# A nanobody on the helical face of holo-[acyl-carrier-protein] synthase

The nanobody covered a largely helical surface of holo-[acyl-carrier-protein] synthase from Gammaproteobacteria, where arginines and histidines surround a patch of aliphatic and aromatic side chains. All structures and binding outcomes here were predicted by computer, not measured.

Target sequence: MIVGLGNDLIRVSRIERVLARHGQRFIDRLLTDEERATLPAGARRANRMAKSFAAKEALVKALGCGFRDIDHRDCGVGRSEIGAPSLRFSPAVQALLRQRGISRTHLALTDDGDWVLATVILERD

Starting nanobody: QVQLQESGGGLVQAGGSLRLSCAASGSISGFILMTWYRQAPGKQREWVATMYGSGRADYASSVEGRFTLSRDNAKNTVYLQMNSLKPEDTAVYYCNLLRGLDDYWGQGTQVTVSS

Here is the predicted structure of the unmutated complex.
């Protein structure tokens, strides 16, 4: 049963401007250690960060909360065994999901030019 | 949008203290970074300190141990406590709020440290 749905649409160029002003501090606050370990250098970096940002925004929208209750580093974008994008969660967010009876999460990411879209679906058994 | 207003600047003798305030016109909850910068006449803007949404703070080596960030979410305000001030701390101090992907800036407050 679907119990939450959220999406977020952002421009990669907005990430680029924030990176230009804040540099590594923005990267360190947005991305988990796992996400940072696979962050590409150069031109692909901003696109990857935009996907991560959009996924986290879509998640909190699907949950119906803001980043007051969940920190940006409490979730991250990883890959499933079949290579699809998937959400990864801190122990605190895992506990929140269990408390709400959420058994599965789904993440879809797409981009076209400067645009990135993330969609999150939350399911309960 | 959010508007920021710095205050608490002034003239102080070396070794003295000041507390700067950065008051927001709206809620500051959910910010990613809150940063103080300073700019002395004829120099480039310099990073001073950053508070993260978690409440953790980082400081430039030139101010670490002397400056402390804090916040009052009920008043939508971030503070920079500046102790053991030196003439080299003389500058206009600006606050910046990164919320989402948008930066907001105050107009600055002057700090002058006389020897």
């Amino acid at each position: 049963m679907i119990v939450g749905l959220g999406n977020d649409l952002i421009r990669v160029s907005r990430i680029e401007r924030v990176l230009a002003r804040h540099g590594q501090r923005f990267i360190d606050r947005l991305l988990t250690d796992e996400e940072r370990a696979t962050l590409p250098a150069g031109a692909r970096r901003a696109n990857r960060m935009a996907k991560s940002f959009a996924a986290k925004e879509a998640l909190v929208k699907a949950l119906g909360c803001g980043f007051r209750d969940i920190d940006h580093r409490d979730c991250g974008v990883g890959r499933s065994e079949i290579g699809a994008p998937s959400l990864r969660f801190s122990p605190a967010v895992q506990a929140l999901l269990r408390q709400r009876g959420i058994s599965r999460t789904h993440l879809a990411l797409t981009d076209d030019g400067d645009w990135v879209l993330a969609t999150v679906i939350l399911e309960r058994d | 949008q959010v508007q920021l207003q710095e205050s608490g600047g002034g003239l102080v003798q070396a070794g003295g203290s000041l507390r700067l305030s950065c008051a927001a016109s709206g809620s500051i909850s959910g910010f990613i970074l809150m940063t103080w910068y300073r700019q002395a006449p004829g120099k480039q803007r310099e990073w001073v300190a950053t508070m993260y949404g978690s409440g953790r703070a980082d400081y430039a080596s030139s101010v670490e141990g002397r400056f402390t960030l804090s916040r009052d979410n009920a008043k939508n305000t971030v503070y920079l406590q500046m102790n053991s001030l030196k003439p080299e701390d003389t500058a206009v101090y600006y606050c910046n709020l990164l919320r989402g992907l948008d930066d907001y800036w105050g107009q600055g407050t002057q700090v002058t440290v006389s020897s």

Residues are numbered sequentially along each chain, not by an antibody scheme. The target's hydrophobic patch comprised I10, I15, V18, F26 and F53, with R14, R21, H22, R25, R29 and H72 around it. Each variant was made from, and compared with, the best design so far. Substitutions always refer to the binder.

## CDR3 and CDR2 along the target's helices

The first variant carried L98Y in CDR3, where the leucine lay against the target's V18, H22 and F26. The modelled interface deteriorated sharply, and the substitution was dropped. The complex could no longer be placed with confidence, so the tyrosine's contacts are unknown; its ring may have been a poor fit for the space.

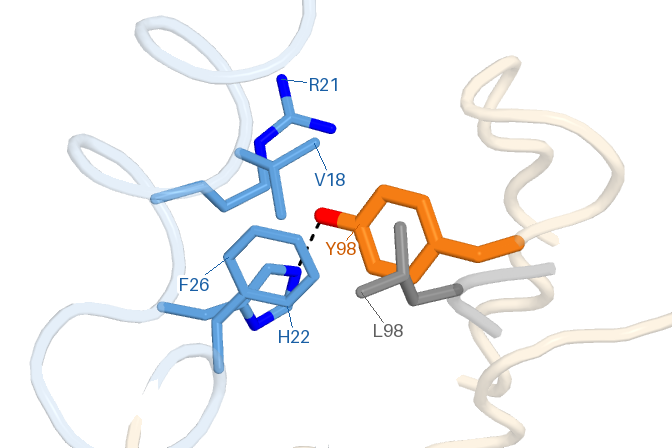
L98Y beside target V18, R21, H22 and F26, with the old side chain in gray, the new one in orange and target residues in blue. These views use one predicted model apiece and draw its polar contacts as dashes; a bond that most other predictions lack is treated as absent in the text.

T50V replaced a CDR2 threonine that rested on the target's R25. Predicted binding was about the same, and threonine stayed. Valine, similar in shape, kept the contact, which suggests that the hydroxyl mattered little.

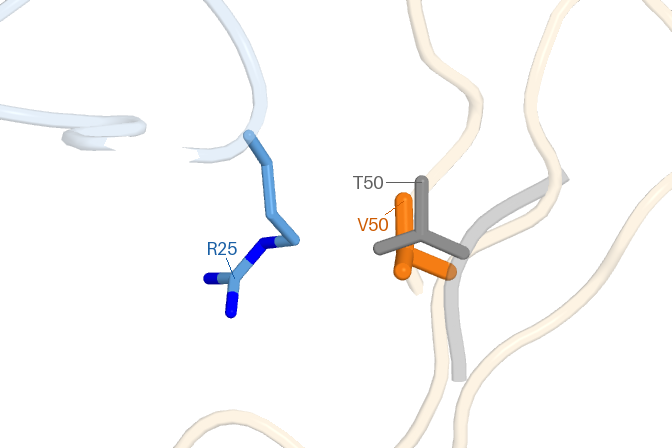
T50V beside target R25.

Y52S in CDR2 was paired with R99L in CDR3. The tyrosine had leaned on the target's R29, while the arginine had no consistent partner. The modelled interface improved, and both substitutions were carried forward. S52 kept contact with R29 and added a hydrogen bond to it, while L99 made no lasting contact. The new bond may have helped, as may removing a positive charge near an arginine-rich surface, but neither substitution was tested alone.

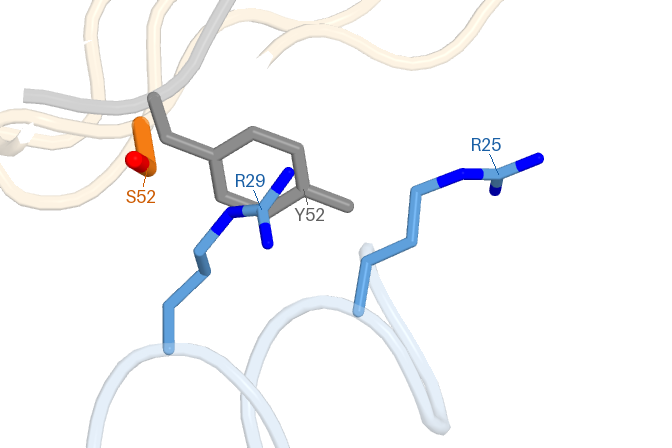
Y52S with target R25 and R29.

## The base of CDR3, facing R21 and H22

A57T in CDR2 came with N96Q in CDR3. The alanine had grazed the target's R29, and the asparagine its R21 and H22. This variant scored below the best design so far and was set aside. T57 had no regular partner and Q96 kept the same faint contacts, so the contacts offer little explanation.

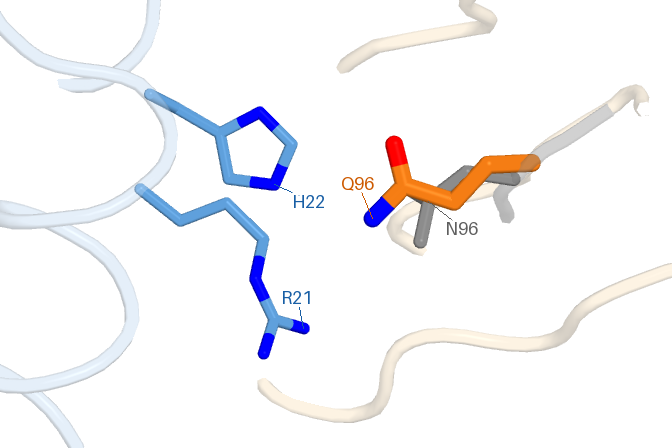
N96Q near target R21 and H22.

N96R put an arginine in place of the same asparagine, at the edge of the target's R21 and H22. It was predicted to impair binding and was not kept. R96 reached H22 but brought its positive charge close to R21, a plausible source of repulsion.

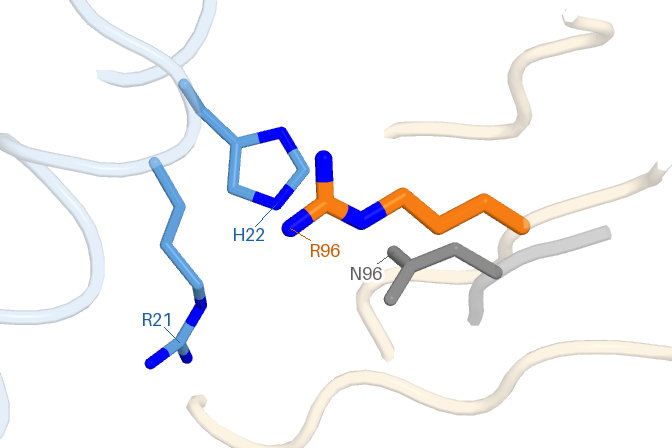
N96R near target R21 and H22.

N96H exchanged that lightly contacting asparagine for histidine. The variant was less likely to bind, by the model, and N96 remained. Histidine only brushed the target's H22. Charge alone would not explain all three variants here, but every replacement was larger than asparagine, so room may be limited.

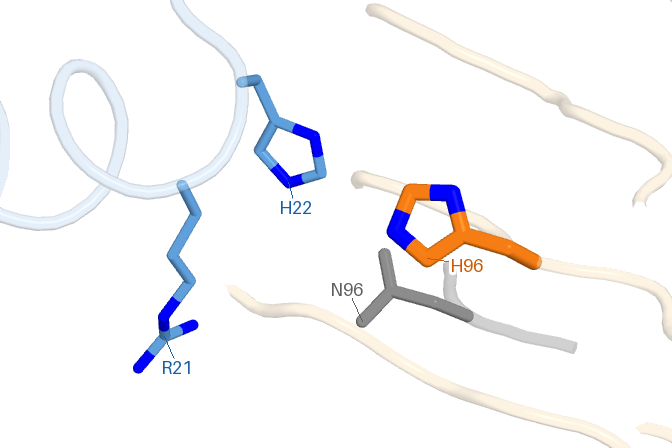
N96H near target R21 and H22.

## The hydrophobic patch and its rim

L33Y in CDR1 was combined with R56W in CDR2. The leucine had touched the target's H22, R25 and R29. The arginine had a backbone hydrogen bond to R29, though its charge lay near the target's R29 and R73. The modelled interface deteriorated, and both were discarded. In a shifted pose, Y33 lay against R29 and H72 and hydrogen-bonded to H72, while W56 met R29 and bonded to the target's D71. The binder's I32 lost the target's F26, so the new bonds may have come at the cost of hydrophobic packing.

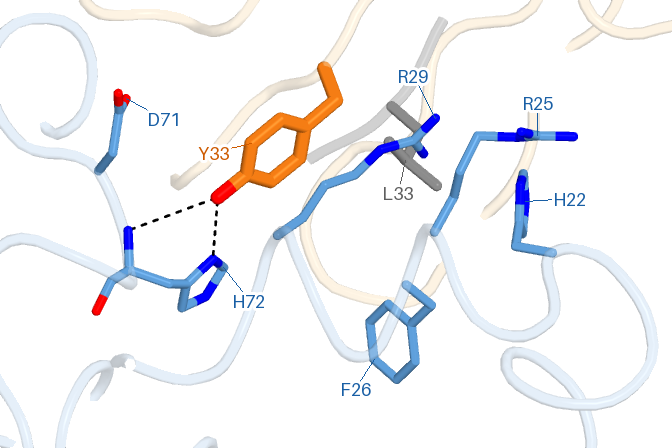
L33Y with target H22, R25, F26, R29, D71 and H72.

L98I moved the branch point of the CDR3 leucine, which at this stage contacted the target's V18 and F26. It scored far below the best design so far, and leucine was retained. Isoleucine touched V18 and H22 but not F26. With tyrosine also faring badly, this site probably requires leucine's particular shape as well as its hydrophobicity.

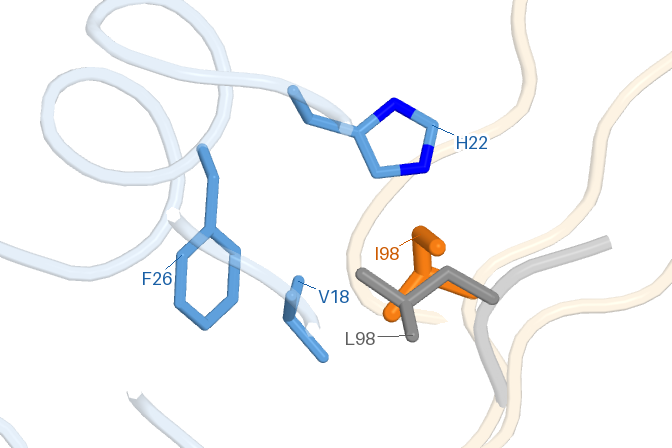
L98I among target V18, H22 and F26.

I32L and L33D altered adjacent CDR1 residues. The isoleucine had sat against the target's F26, F53 and H72, and the leucine against H22, R25 and R29. The pair was predicted to impair binding and was not adopted. The pose moved, leaving L32 without a stable contact and D33 touching only R29, with no salt bridge. New hydrogen bonds to the target's H22 and D71 apparently did not make up for the lost packing.

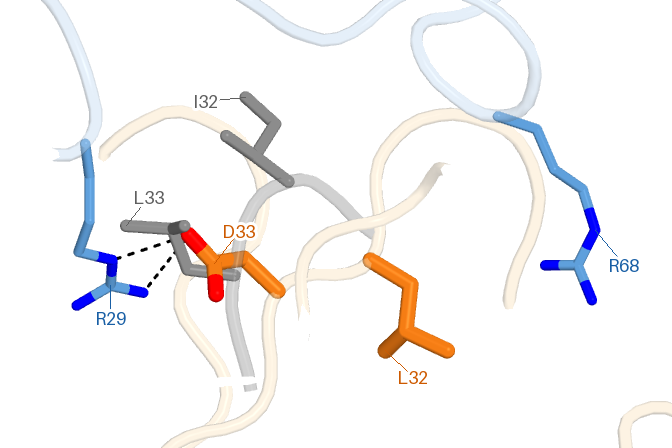
I32L and L33D with target R29 and R68, the old binder laid onto the new pose.

L101P changed a CDR3 leucine that spanned the target's I10, R14, I15, V18 and F53. By the model, binding became less likely, so L101 stayed. Proline kept I10, R14 and F53 but lost I15 and V18. Its compact ring probably covered too little of the patch, and it may also have constrained the loop.

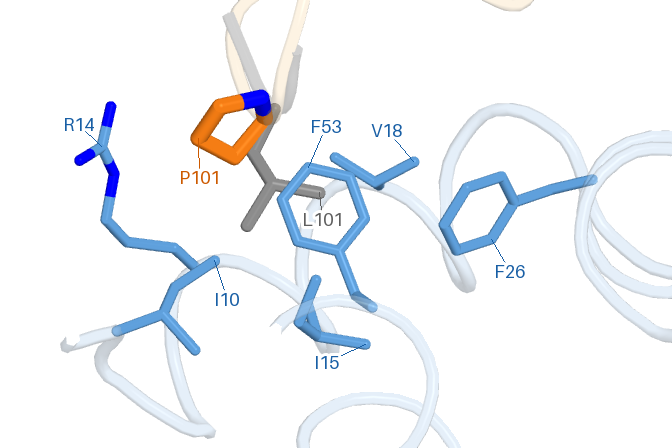
L101P with target I10, R14, I15, V18, F26 and F53.

I32L was then made alone, replacing the isoleucine that contacted the target's F26, F53 and H72. The modelled interface improved, and this became the best design so far. Leucine gave up F53, kept F26 and H72, and gained both packing and a backbone hydrogen bond with R29. It seems to have linked the patch to its rim more effectively. The result also points to L33D as the likely liability in the earlier pair.

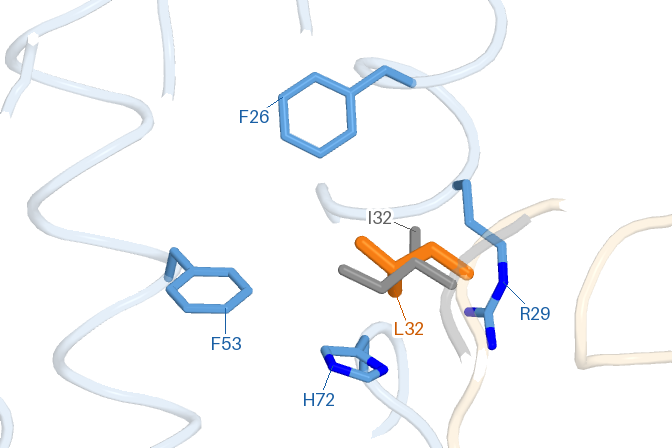
I32L with target F26, R29, F53 and H72.

## CDR2 beside R29

S52T added a methyl group to a serine that by now only skimmed the target's R29. The variant scored level with the best design so far and was not taken up. Threonine made fuller contact with R29, evidently to little effect.

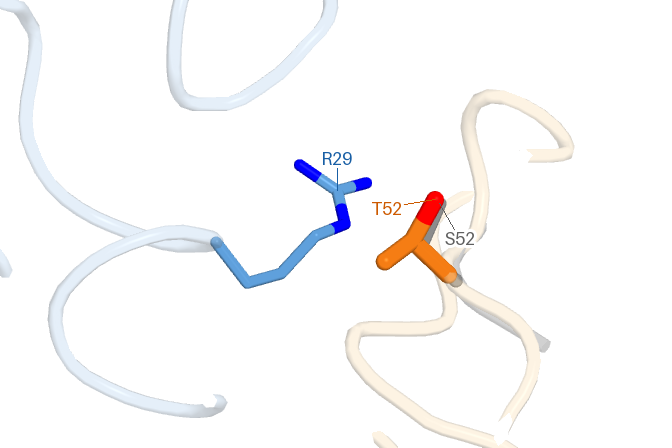
S52T beside target R29.

G53S gave a side chain to a glycine in slight contact with the target's R29. The modelled interface was essentially unchanged, and glycine was kept. Serine hydrogen-bonded to R29, but such a bond may gain little if it merely replaces one to water.

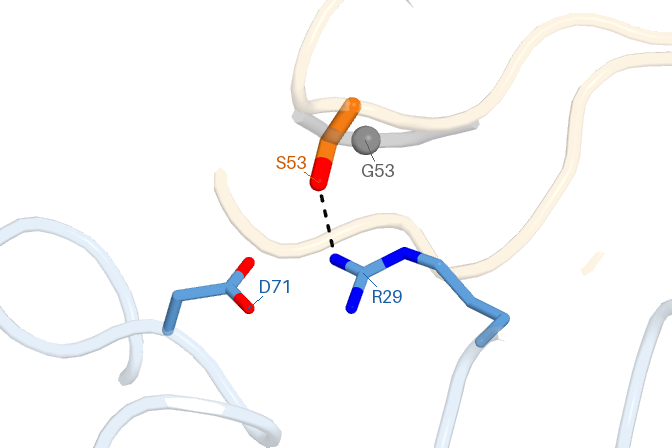
G53S near target R29 and D71.

S52Q lengthened the serine at the fringe of the target's R29. Again predicted binding hardly moved, and S52 remained. Glutamine lay along R29 and hydrogen-bonded to the target's R73. Position 52 thus appeared to accept neutral polar side chains of different sizes.

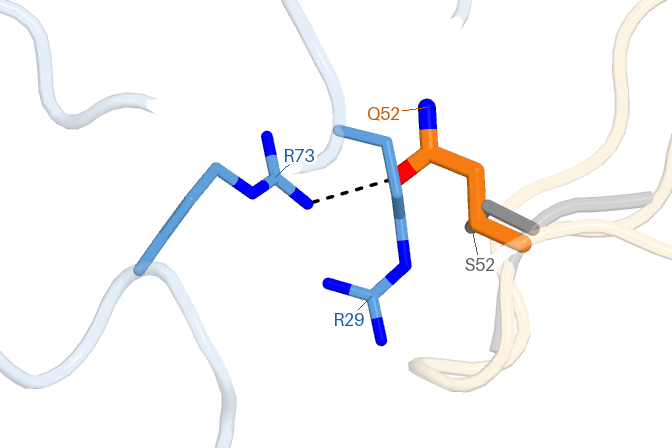
S52Q with target R29 and R73.

A57L enlarged an alanine that no longer had a consistent target contact. It scored above the best design so far and was carried forward. Leucine had no such contact either, and the only new feature was the binder's R45 nearing the like charge of the target's R21. The contacts do not explain the gain.

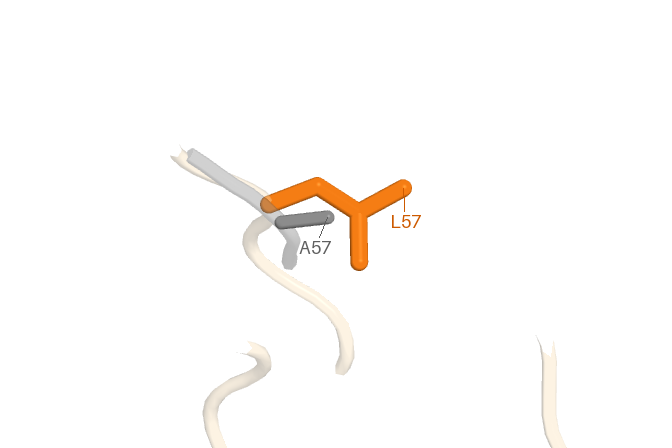
A57L, with no target residue close enough to be drawn.

## CDR1 and CDR3 around R29 and F53

F31L in CDR1 accompanied G53Q in CDR2. The phenylalanine's backbone had hydrogen-bonded to the target's R29, which the glycine lightly touched. The variant was much less likely to bind, by the model, and was dropped. L31 lost that bond, Q53 only grazed the target's D71, and the salt bridge from the binder's D58 to the target's R25 disappeared. Either substitution could have unsettled the loops along these arginines.

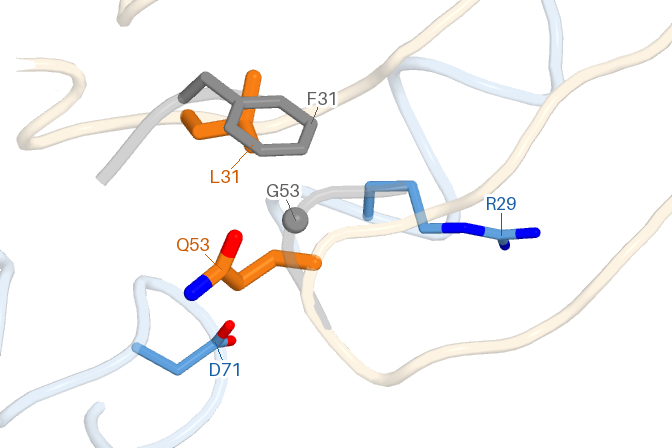
F31L and G53Q near target R29 and D71.

G100A added a methyl to a CDR3 glycine in marginal contact with the target's F53. It was predicted to leave binding much as it was, and glycine stayed. Alanine's contact was equally faint, suggesting that the methyl buried little.

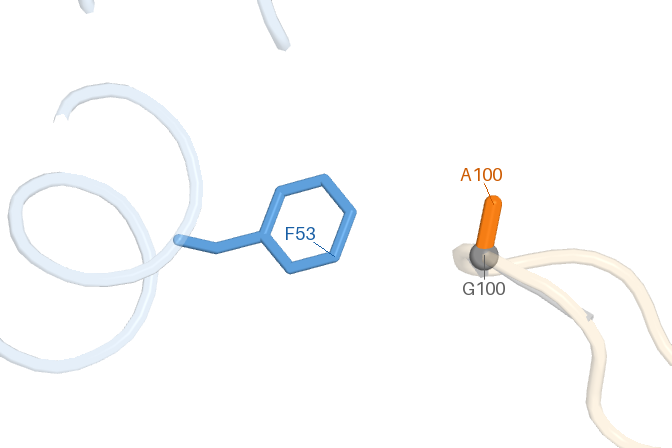
G100A beside target F53.

S29T and L32Q both changed CDR1. The serine had brushed the target's R68, while the leucine contacted F26, R29 and H72 and bonded to R29 through its backbone. The modelled interface deteriorated greatly, and neither was kept. T29 had no lasting partner and Q32 scarcely reached H72. The binder's F31 also lost its bond to the target's R29, and its D58 the salt bridge to R25. A polar amide at the hydrophobic patch is a plausible cause, though S29T may have contributed.

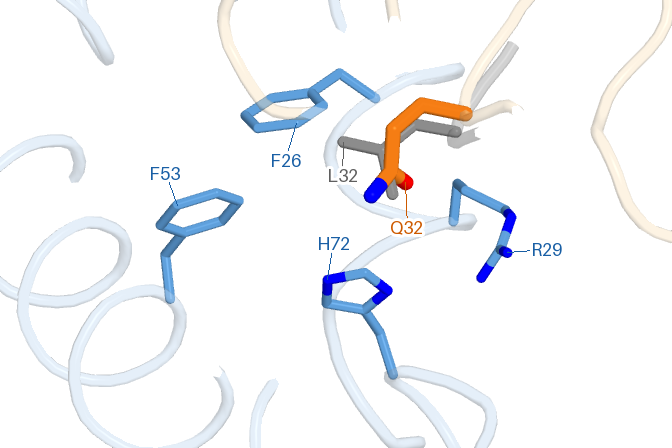
L32Q with target F26, R29, F53 and H72.

## What this surface wants

The best design overall carried I32L, Y52S, A57L and R99L. It scored far above the starting nanobody, with a confidently predicted interface.

Final nanobody: QVQLQESGGGLVQAGGSLRLSCAASGSISGFLLMTWYRQAPGKQREWVATMSGSGRLDYASSVEGRFTLSRDNAKNTVYLQMNSLKPEDTAVYYCNLLLGLDDYWGQGTQVTVSS

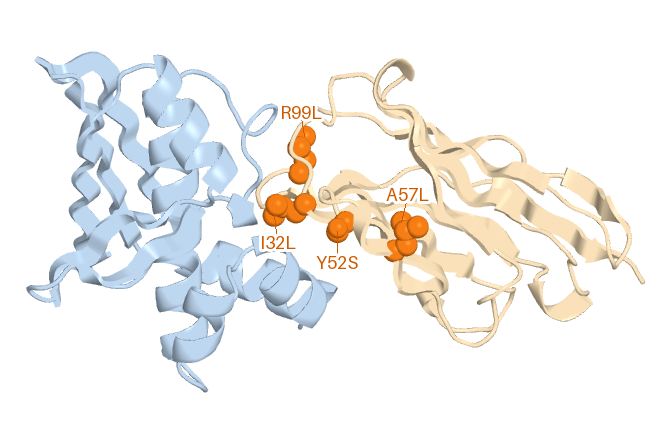
The final complex, with the target in pale blue, the binder in pale orange and side chains that differ from the start as orange spheres.

The predictions favor leucines at binder positions 32, 98 and 101, covering the target's F26 and the patch around it, with L33 against the target's H22, R25 and R29. Shape mattered: leucine beat isoleucine at both 32 and 98.

Around this core, the final model paired the binder's D102, D103 and D58 with the target's R14, R21 and R25, respectively. Its W47 and W105 lay against R25 and R21, and the backbones of residues 31 and 32 bonded to R29. The acids and these two tryptophans were never substituted, so their importance is inferred from structure alone.

The predictions also favor asparagine at binder position 96 and, for unclear reasons, leucine at 57, while 50, 52, 53 and 100 tolerated modest changes. They argue against larger or positive side chains at 96, against polar, aromatic or proline replacements for the core leucines, and against trading hydrophobic packing for extra hydrogen bonds at the rim.